# A nanobody against the strands of a DUF1433 protein

An aspartate sits in the middle of this binding site, on a strand between a threonine and a tyrosine. It belongs to a DUF1433 domain-containing protein from Paenibacillus, and our binder is a nanobody.

Target sequence, possibly one domain of the protein: MRYPTQTPVGNRNIRLLKYFSLLLLTLCTVTIATGCGGLSDKEAKTFYKKAIPIGQKYFQEHYDAEIIFTDYDINMPNSSTMFLYGYVKNDQTINISLSLDIPSMEIRSAKGPEDFIKKRIQ

Starting nanobody: EVQLQASGGGLVQAGGSLRLSCAASGRTSRIGVMAWFRQAPGKEREFVTAIYLLDGITSYTDSVKGRFTISRDNAKNTVYLEMNSLKPEDTAVYYCATRPRGSPGNIFVPSQYQYWGQGTQVTVSS

Predicted starting complex, target first:
Amino acid sequence: MRYPTQTPVGNRNIRLLKYFSLLLLTLCTVTIATGCGGLSDKEAKTFYKKAIPIGQKYFQEHYDAEIIFTDYDINMPNSSTMFLYGYVKNDQTINISLSLDIPSMEIRSAKGPEDFIKKRIQ
Amino acid sequence: EVQLQASGGGLVQAGGSLRLSCAASGRTSRIGVMAWFRQAPGKEREFVTAIYLLDGITSYTDSVKGRFTISRDNAKNTVYLEMNSLKPEDTAVYYCATRPRGSPGNIFVPSQYQYWGQGTQVTVSS
């Protein structure tokens, strides 16, 4: 799985004042799907928290697997796609990712080891 | 670039305790996992424990479960390894290492880690 972890997701100045964060939040709530200049860390974490149970249900329904999610990322500053990363409970060698559109929370795809992904239950 | 400084090693008697620290500096905002590995003389580096910095989820190798505790202080960009009930088998150089955020992979494999500290010696006498 090659997420572009070298991405400029962190190119936002982390030391921006709360004022800038609030302004960005307001603007992005109107234009998130149109790729405003990026989500604040707070906004992204809020989407992540909402996405966790959705992703857990998805892997339970389609892979009969309980996932522990550990991280997220957003592919590009103007992307409306969030990636969730995690592993199968009690087998940390099986690492998976799930992509979702935000704010809709529609699941786009799941990735992981070939032998795990092949077990998908449609 | 990330730099890692491991410290807190030393000589202790079996049954004793030590607390290791690993302080990160540089571009720390992109660190996703911090881990401890150890290498005993004549052996390969082996995984000890890790912590996922976002949610604080931890993993431990079986031989240290219940004796070792990893914790984090995100404000100081530092993780700690509290080692209790130490055994002579725990004697090793302990290395801290990091993986970036959004980088899925096997946390148990040293080659999956991007940055490494210099190590700190832990010696447990019987």
């Amino acid at each position: 799985m090659r997420y572009p972890t070298q991405t400029p997701v962190g190119n936002r100045n982390i030391r921006l004042l709360k004022y800038f964060s609030l302004l960005l939040l307001t603007l992005c709530t109107v234009t998130i799907a149109t790729g405003c200049g990026g989500l604040s860390d707070k906004e992204a974490k809020t989407f992540y928290k909402k996405a966790i149970p959705i992703g857990q249900k998805y892997f339970q329904e389609h892979y009969d697997a309980e996932i522990i999610f550990t991280d997220y990322d957003i592919n590009m500053p103007n992307s409306s796609t969030m990636f969730l990363y995690g592993y199968v409970k009690n087998d940390q060698t099986i690492n998976i990712s799930l992509s979702l559109d935000i704010p809709s929370m529609e699941i786009r795809s799941a990735k992981g080891p070939e032998d795990f992904i092949k077990k998908r239950i449609q | 670039e990330v730099q890692l400084q491991a410290s807190g090693g030393g000589l202790v008697q079996a049954g004793g305790s030590l607390r290791l620290s690993c302080a990160a500096s540089g571009r720390t905002s992109r660190i996703g996992v911090m881990a401890w590995f150890r290498q005993a003389p004549g052996k390969e580096r082996e995984f000890v424990t890790a912590i996922y910095l976002l949610d604080g989820i931890t993993s431990y190798t079986d031989s240290v479960k219940g004796r070792f505790t990893i914790s984090r202080d995100n404000a100081k960009n530092t993780v700690y390894l509290e080692m209790n009930s130490l055994k002579p088998e725990d004697t090793a150089v302990y290395y801290c290492a990091t993986r970036p955020r959004g980088s899925p992979g096997n946390i148990f494999v040293p080659s999956q880690y991007q940055y490494w500290g210099q190590g700190t010696q832990v010696t447990v006498s019987s």

Numbering runs sequentially along each chain, without an antibody scheme. The aspartate is target D71, and the binder's R101 forms a salt bridge with it. Every structure here, and every gain, loss or tie, is computed rather than measured. Each step mutates the incumbent, the best design so far.

## CDR2 and the strand around D71

Problem: Binder Y52 packs on target T70 and Y87, and the backbone of binder G102 hydrogen-bonds to D71. Are Y52F and G102R together likely to strengthen binding?

Solution: No, they probably weaken it. The variant has no reliable pose. The lost hydroxyl or the bulky arginine could be responsible.

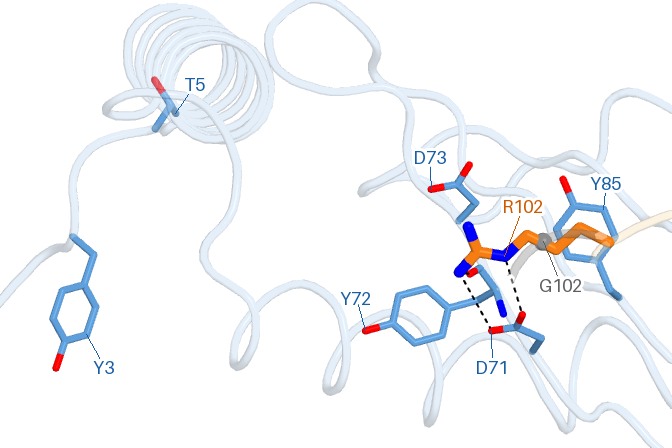
G102R near target D71, Y72 and D73, with the old side chain gray, the new one orange and target residues blue. These views use one predicted model apiece and draw its polar contacts as dashes; the discussion ignores those that don't recur across predictions.

Problem: Binder D55 hydrogen-bonds to Y48, on a target helix. How does D55L fare against the incumbent?

Solution: It is predicted to fare better and becomes the incumbent. Leucine packs on target Y48, T70 and Y72, although binder L54 loses its packing on Y48. This largely aromatic patch seems to prefer a nonpolar neighbor to a carboxylate.

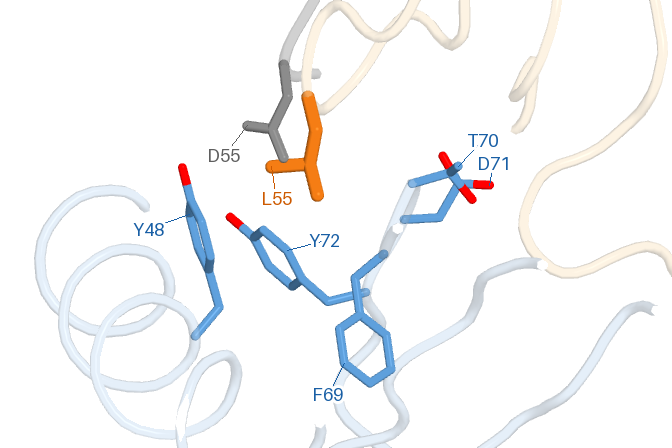
D55L beside target Y48, T70 and Y72.

Problem: The new L55 lies against those same target residues. How would binding shift with L55R?

Solution: It would likely weaken, and no convincing pose emerges. A long, charged side chain may be hard to accommodate here.

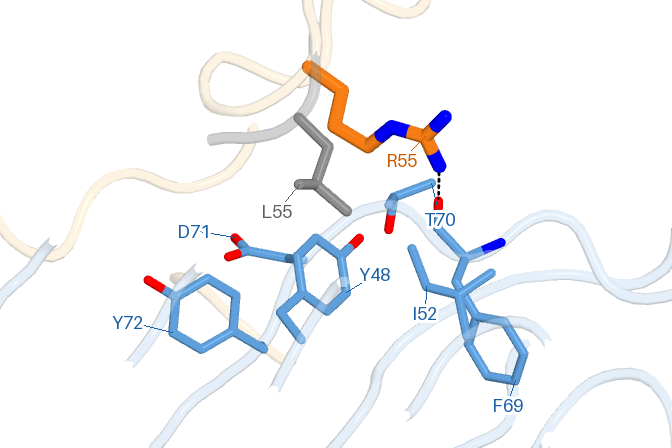
L55R among target Y48, T70 and Y72.

Problem: Binder S59 hydrogen-bonds to Q92, in a target loop. Is S59D likely to strengthen binding?

Solution: No, it probably weakens it. Aspartate keeps the hydrogen bond, so the contacts do not explain the loss.

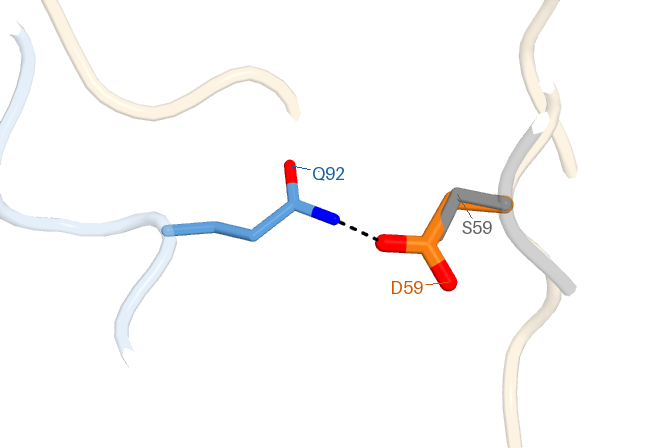
S59D next to target Q92.

Problem: Binder L54 packs on target D71 and Y72, while I107 in CDR3 only grazes Q92. How does a variant with L54F and I107R compare?

Solution: It fares far worse in the prediction, with no dependable pose. The ring may crowd the strand, but the added arginine could also be at fault.

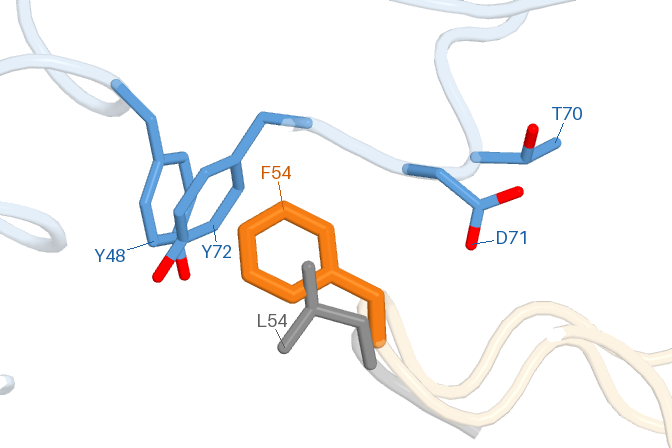
L54F by target Y48, D71 and Y72, with the variant laid onto the earlier design's pose.

## CDR1 and its CDR2 neighbors

Problem: Binder G32, in CDR1, makes only glancing contact with target D71. What would G32A do to binding?

Solution: It would probably strengthen it, and the mutation is carried forward. Alanine still only brushes D71, but other contacts shift. Binder Y52 firms up on Y87, L54 regains Y48 and N106 packs on T93, while L55 loosens from Y48 and T70. Alanine restricts the backbone more than glycine does, which may settle the loops differently.

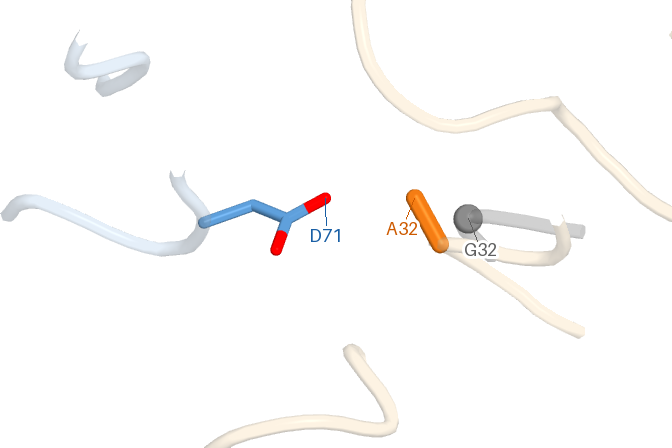
G32A near target D71.

Problem: Binder L54 now packs on target Y48, D71 and Y72. Is L54Y likely to improve binding?

Solution: No, it probably weakens it greatly, and the model finds no trustworthy pose. This mutation comes alone, suggesting that a space suited to leucine cannot take a large ring.

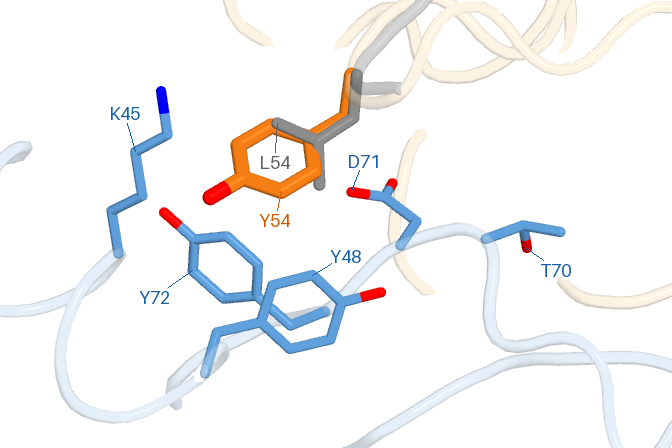
L54Y among target Y48, D71 and Y72.

Problem: Binder L55 now just skims target Y48, F69 and T70, and R99 in CDR3 has no stable target contact. How do L55T and R99Q fare together?

Solution: They are predicted to fare far better, and both join the incumbent. T55 packs on T70, while Q99 makes no lasting contact either. Compact threonine may fit the spot better, or glutamine may help indirectly through CDR3. The pair leaves the credit unassigned.

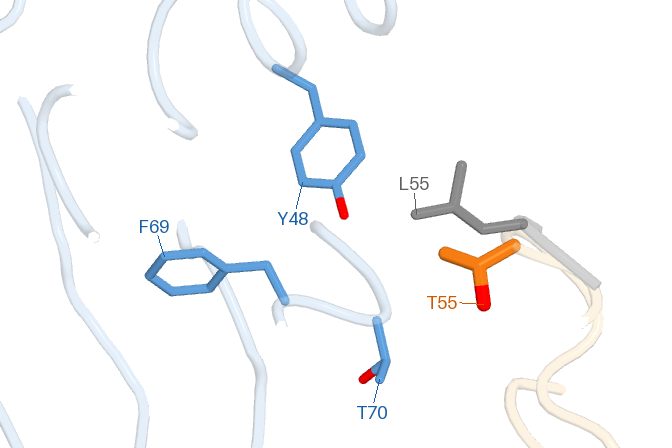
L55T beside target Y48, F69 and T70.

Problem: Binder R30 forms a salt bridge with target D73. How would binding respond to R30N?

Solution: It would likely weaken. Asparagine has no persistent contact, presumably because it lacks both the reach and the charge to pair with D73.

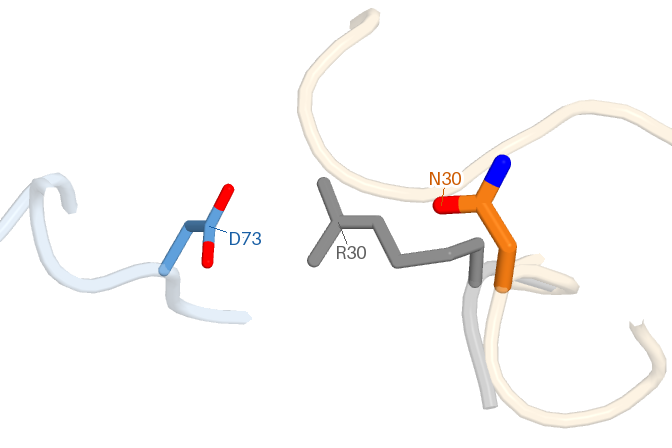
R30N and target D73.

## Around T70 and Q92

Problem: Binder T55 packs on target T70. Is T55V likely to strengthen binding?

Solution: No, it is probably neutral, so threonine stays. Valine also packs on T70. The two have nearly the same branched shape, which suggests that the hydroxyl is dispensable.

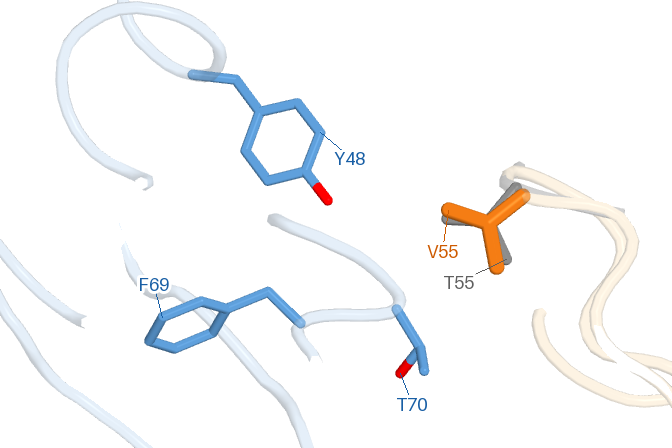
T55V beside target T70, Y48 and F69.

Problem: Besides T55 on T70, the binder has a backbone hydrogen bond from G105 to target N95. How does a variant with T55S and G105R compare?

Solution: It is expected to fare far worse. Both contacts survive, and binder P104 gains packing on N95 and I96, but N106 loses T93. Arginine may reshape CDR3, or the methyl lost at 55 may matter. The contacts do not readily explain so large a drop.

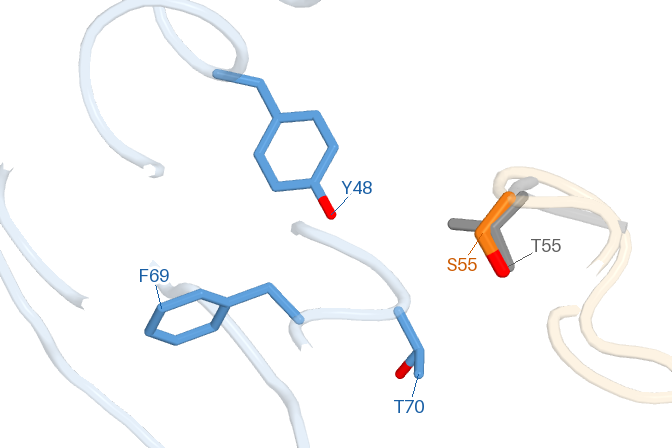
T55S beside target T70, Y48 and F69.

Problem: Binder T55 rests on target T70, and S59 hydrogen-bonds to Q92. How would binding shift with T55D and S59N?

Solution: It would likely weaken. N59 keeps the hydrogen bond and adds packing on Q92, but D55 leaves T70 and only brushes Y48 and F69. A cost from aspartate would agree with the earlier gain on replacing it, though S59N may contribute.

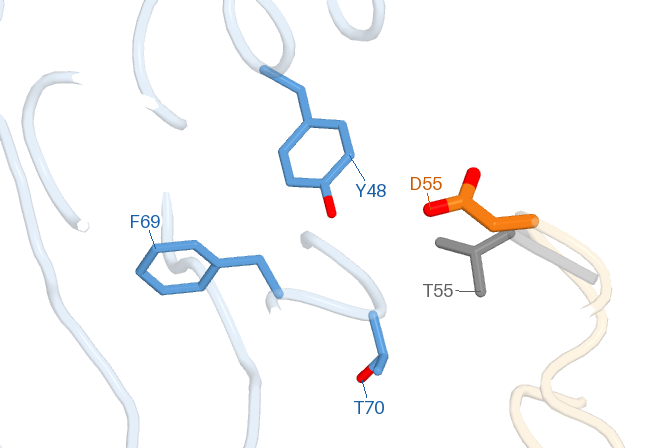
T55D near target Y48, F69 and T70.

Problem: Binder L54 sits against target Y48, D71 and Y72, with S59 still bonded to Q92. Are L54N and S59N likely to strengthen binding?

Solution: No, they probably weaken it sharply. N59 again bonds to and packs on Q92, while N54 trades leucine's packing for a hydrogen bond to D71. That polar contact may be poor compensation, although neither mutation is tested alone.

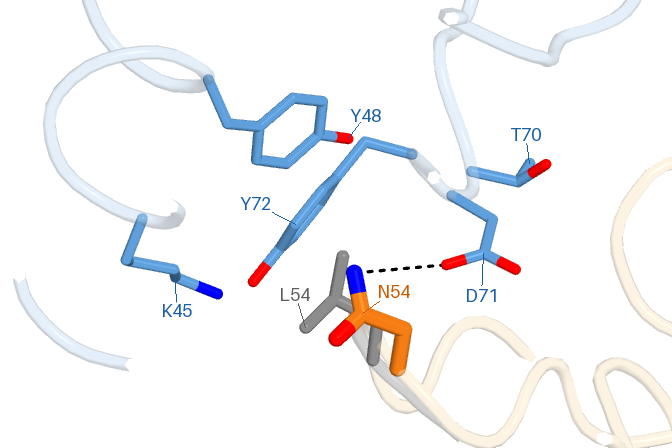
L54N among target Y48, D71 and Y72.

## The binder's aromatic contacts

Problem: Binder F108, in CDR3, packs on the target loop at Q92 and T93. How does F108L fare?

Solution: It fares far worse in the prediction. Leucine keeps no regular contact with the target, so the reach and flat face of the ring appear to matter more than hydrophobicity alone.

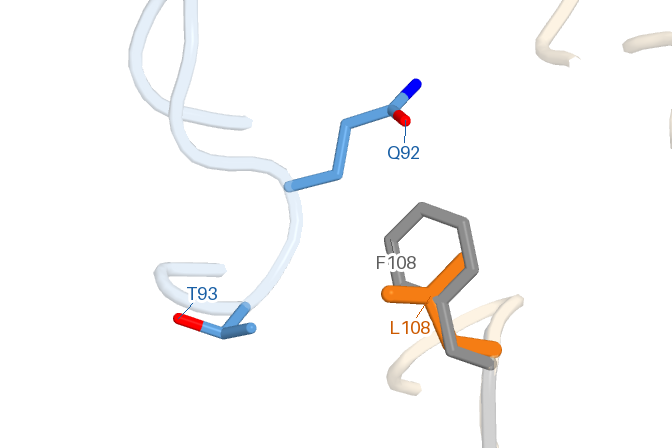
F108L by target Q92 and T93.

Problem: Binder Y52 spans target T70 and Y87, and S59 bonds to Q92. What would Y52S and S59T do to binding?

Solution: They would likely weaken it greatly, leaving no credible pose. Serine plausibly leaves a gap where the ring was, though the extra methyl at 59 cannot be ruled out.

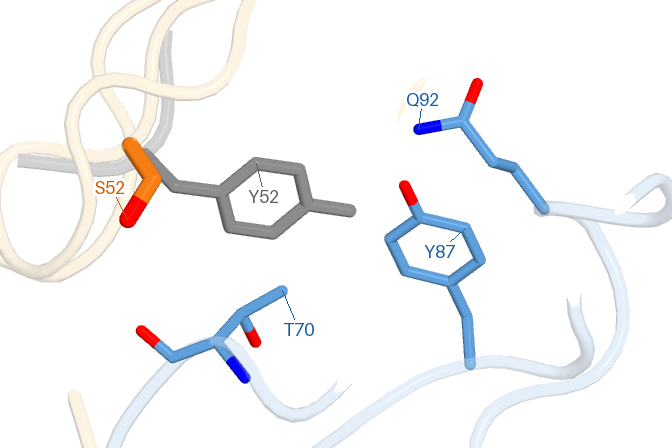
Y52S near target T70, Y87 and Q92, with the variant laid onto the earlier design's pose.

Problem: Binder Y52 still covers target T70 and Y87. Is Y52I alone likely to strengthen binding?

Solution: No, it probably weakens it severely, again without a reliable pose. A branched aliphatic side chain seems unable to stand in for tyrosine. Whether the hydroxyl also matters remains open, since phenylalanine appears only alongside G102R.

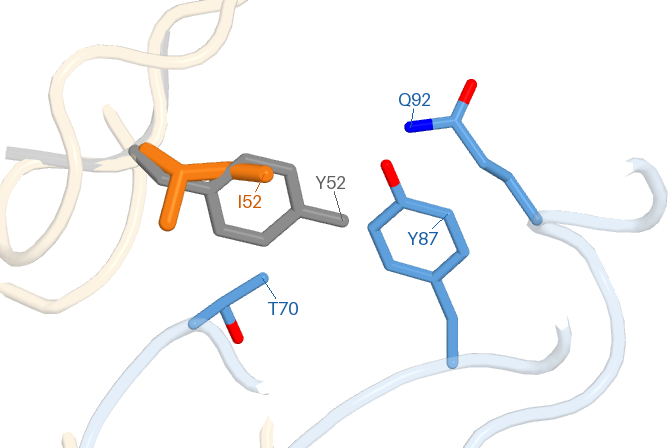
Y52I near target T70, Y87 and Q92, with the variant laid onto the earlier design's pose.

## What this target wants

The best design overall carries G32A, D55T and R99Q relative to the start. It is predicted to bind far better, with a confidently modelled interface.

Final nanobody: EVQLQASGGGLVQAGGSLRLSCAASGRTSRIAVMAWFRQAPGKEREFVTAIYLLTGITSYTDSVKGRFTISRDNAKNTVYLEMNSLKPEDTAVYYCATQPRGSPGNIFVPSQYQYWGQGTQVTVSS

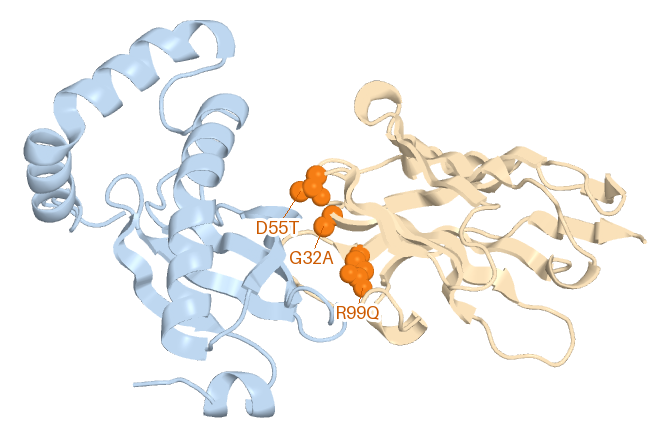
The final complex, with the target pale blue, the binder pale orange and side chains that differ from the start as orange spheres.

Along the target strand from T70 to D73, the predictions favor binder Y52 across T70 and Y87, leucine at 54 against Y48, D71 and Y72, and a small branched residue, threonine or valine, at 55 on T70. Arginine at 30 pairs with D73. R101, never mutated here, pairs with D71 and bonds to the Y72 backbone.

Toward the target loop, they favor serine at 59 for Q92 and phenylalanine at 108 on Q92 and T93. Binder P104 on Y85, the G105 backbone on N95 and N106 on T93 complete the interface. Alanine at 32 appears to help indirectly, and Q99 is favored only as tested with T55.

The predictions argue against a large ring at 54, charge at 55, aspartate at 59, and giving up R30 or the rings at 52 and 108. Arginine at 102, 105 or 107 and asparagine at 54 or 59 occur only in losing pairs, so they call for caution, with their individual effects unresolved.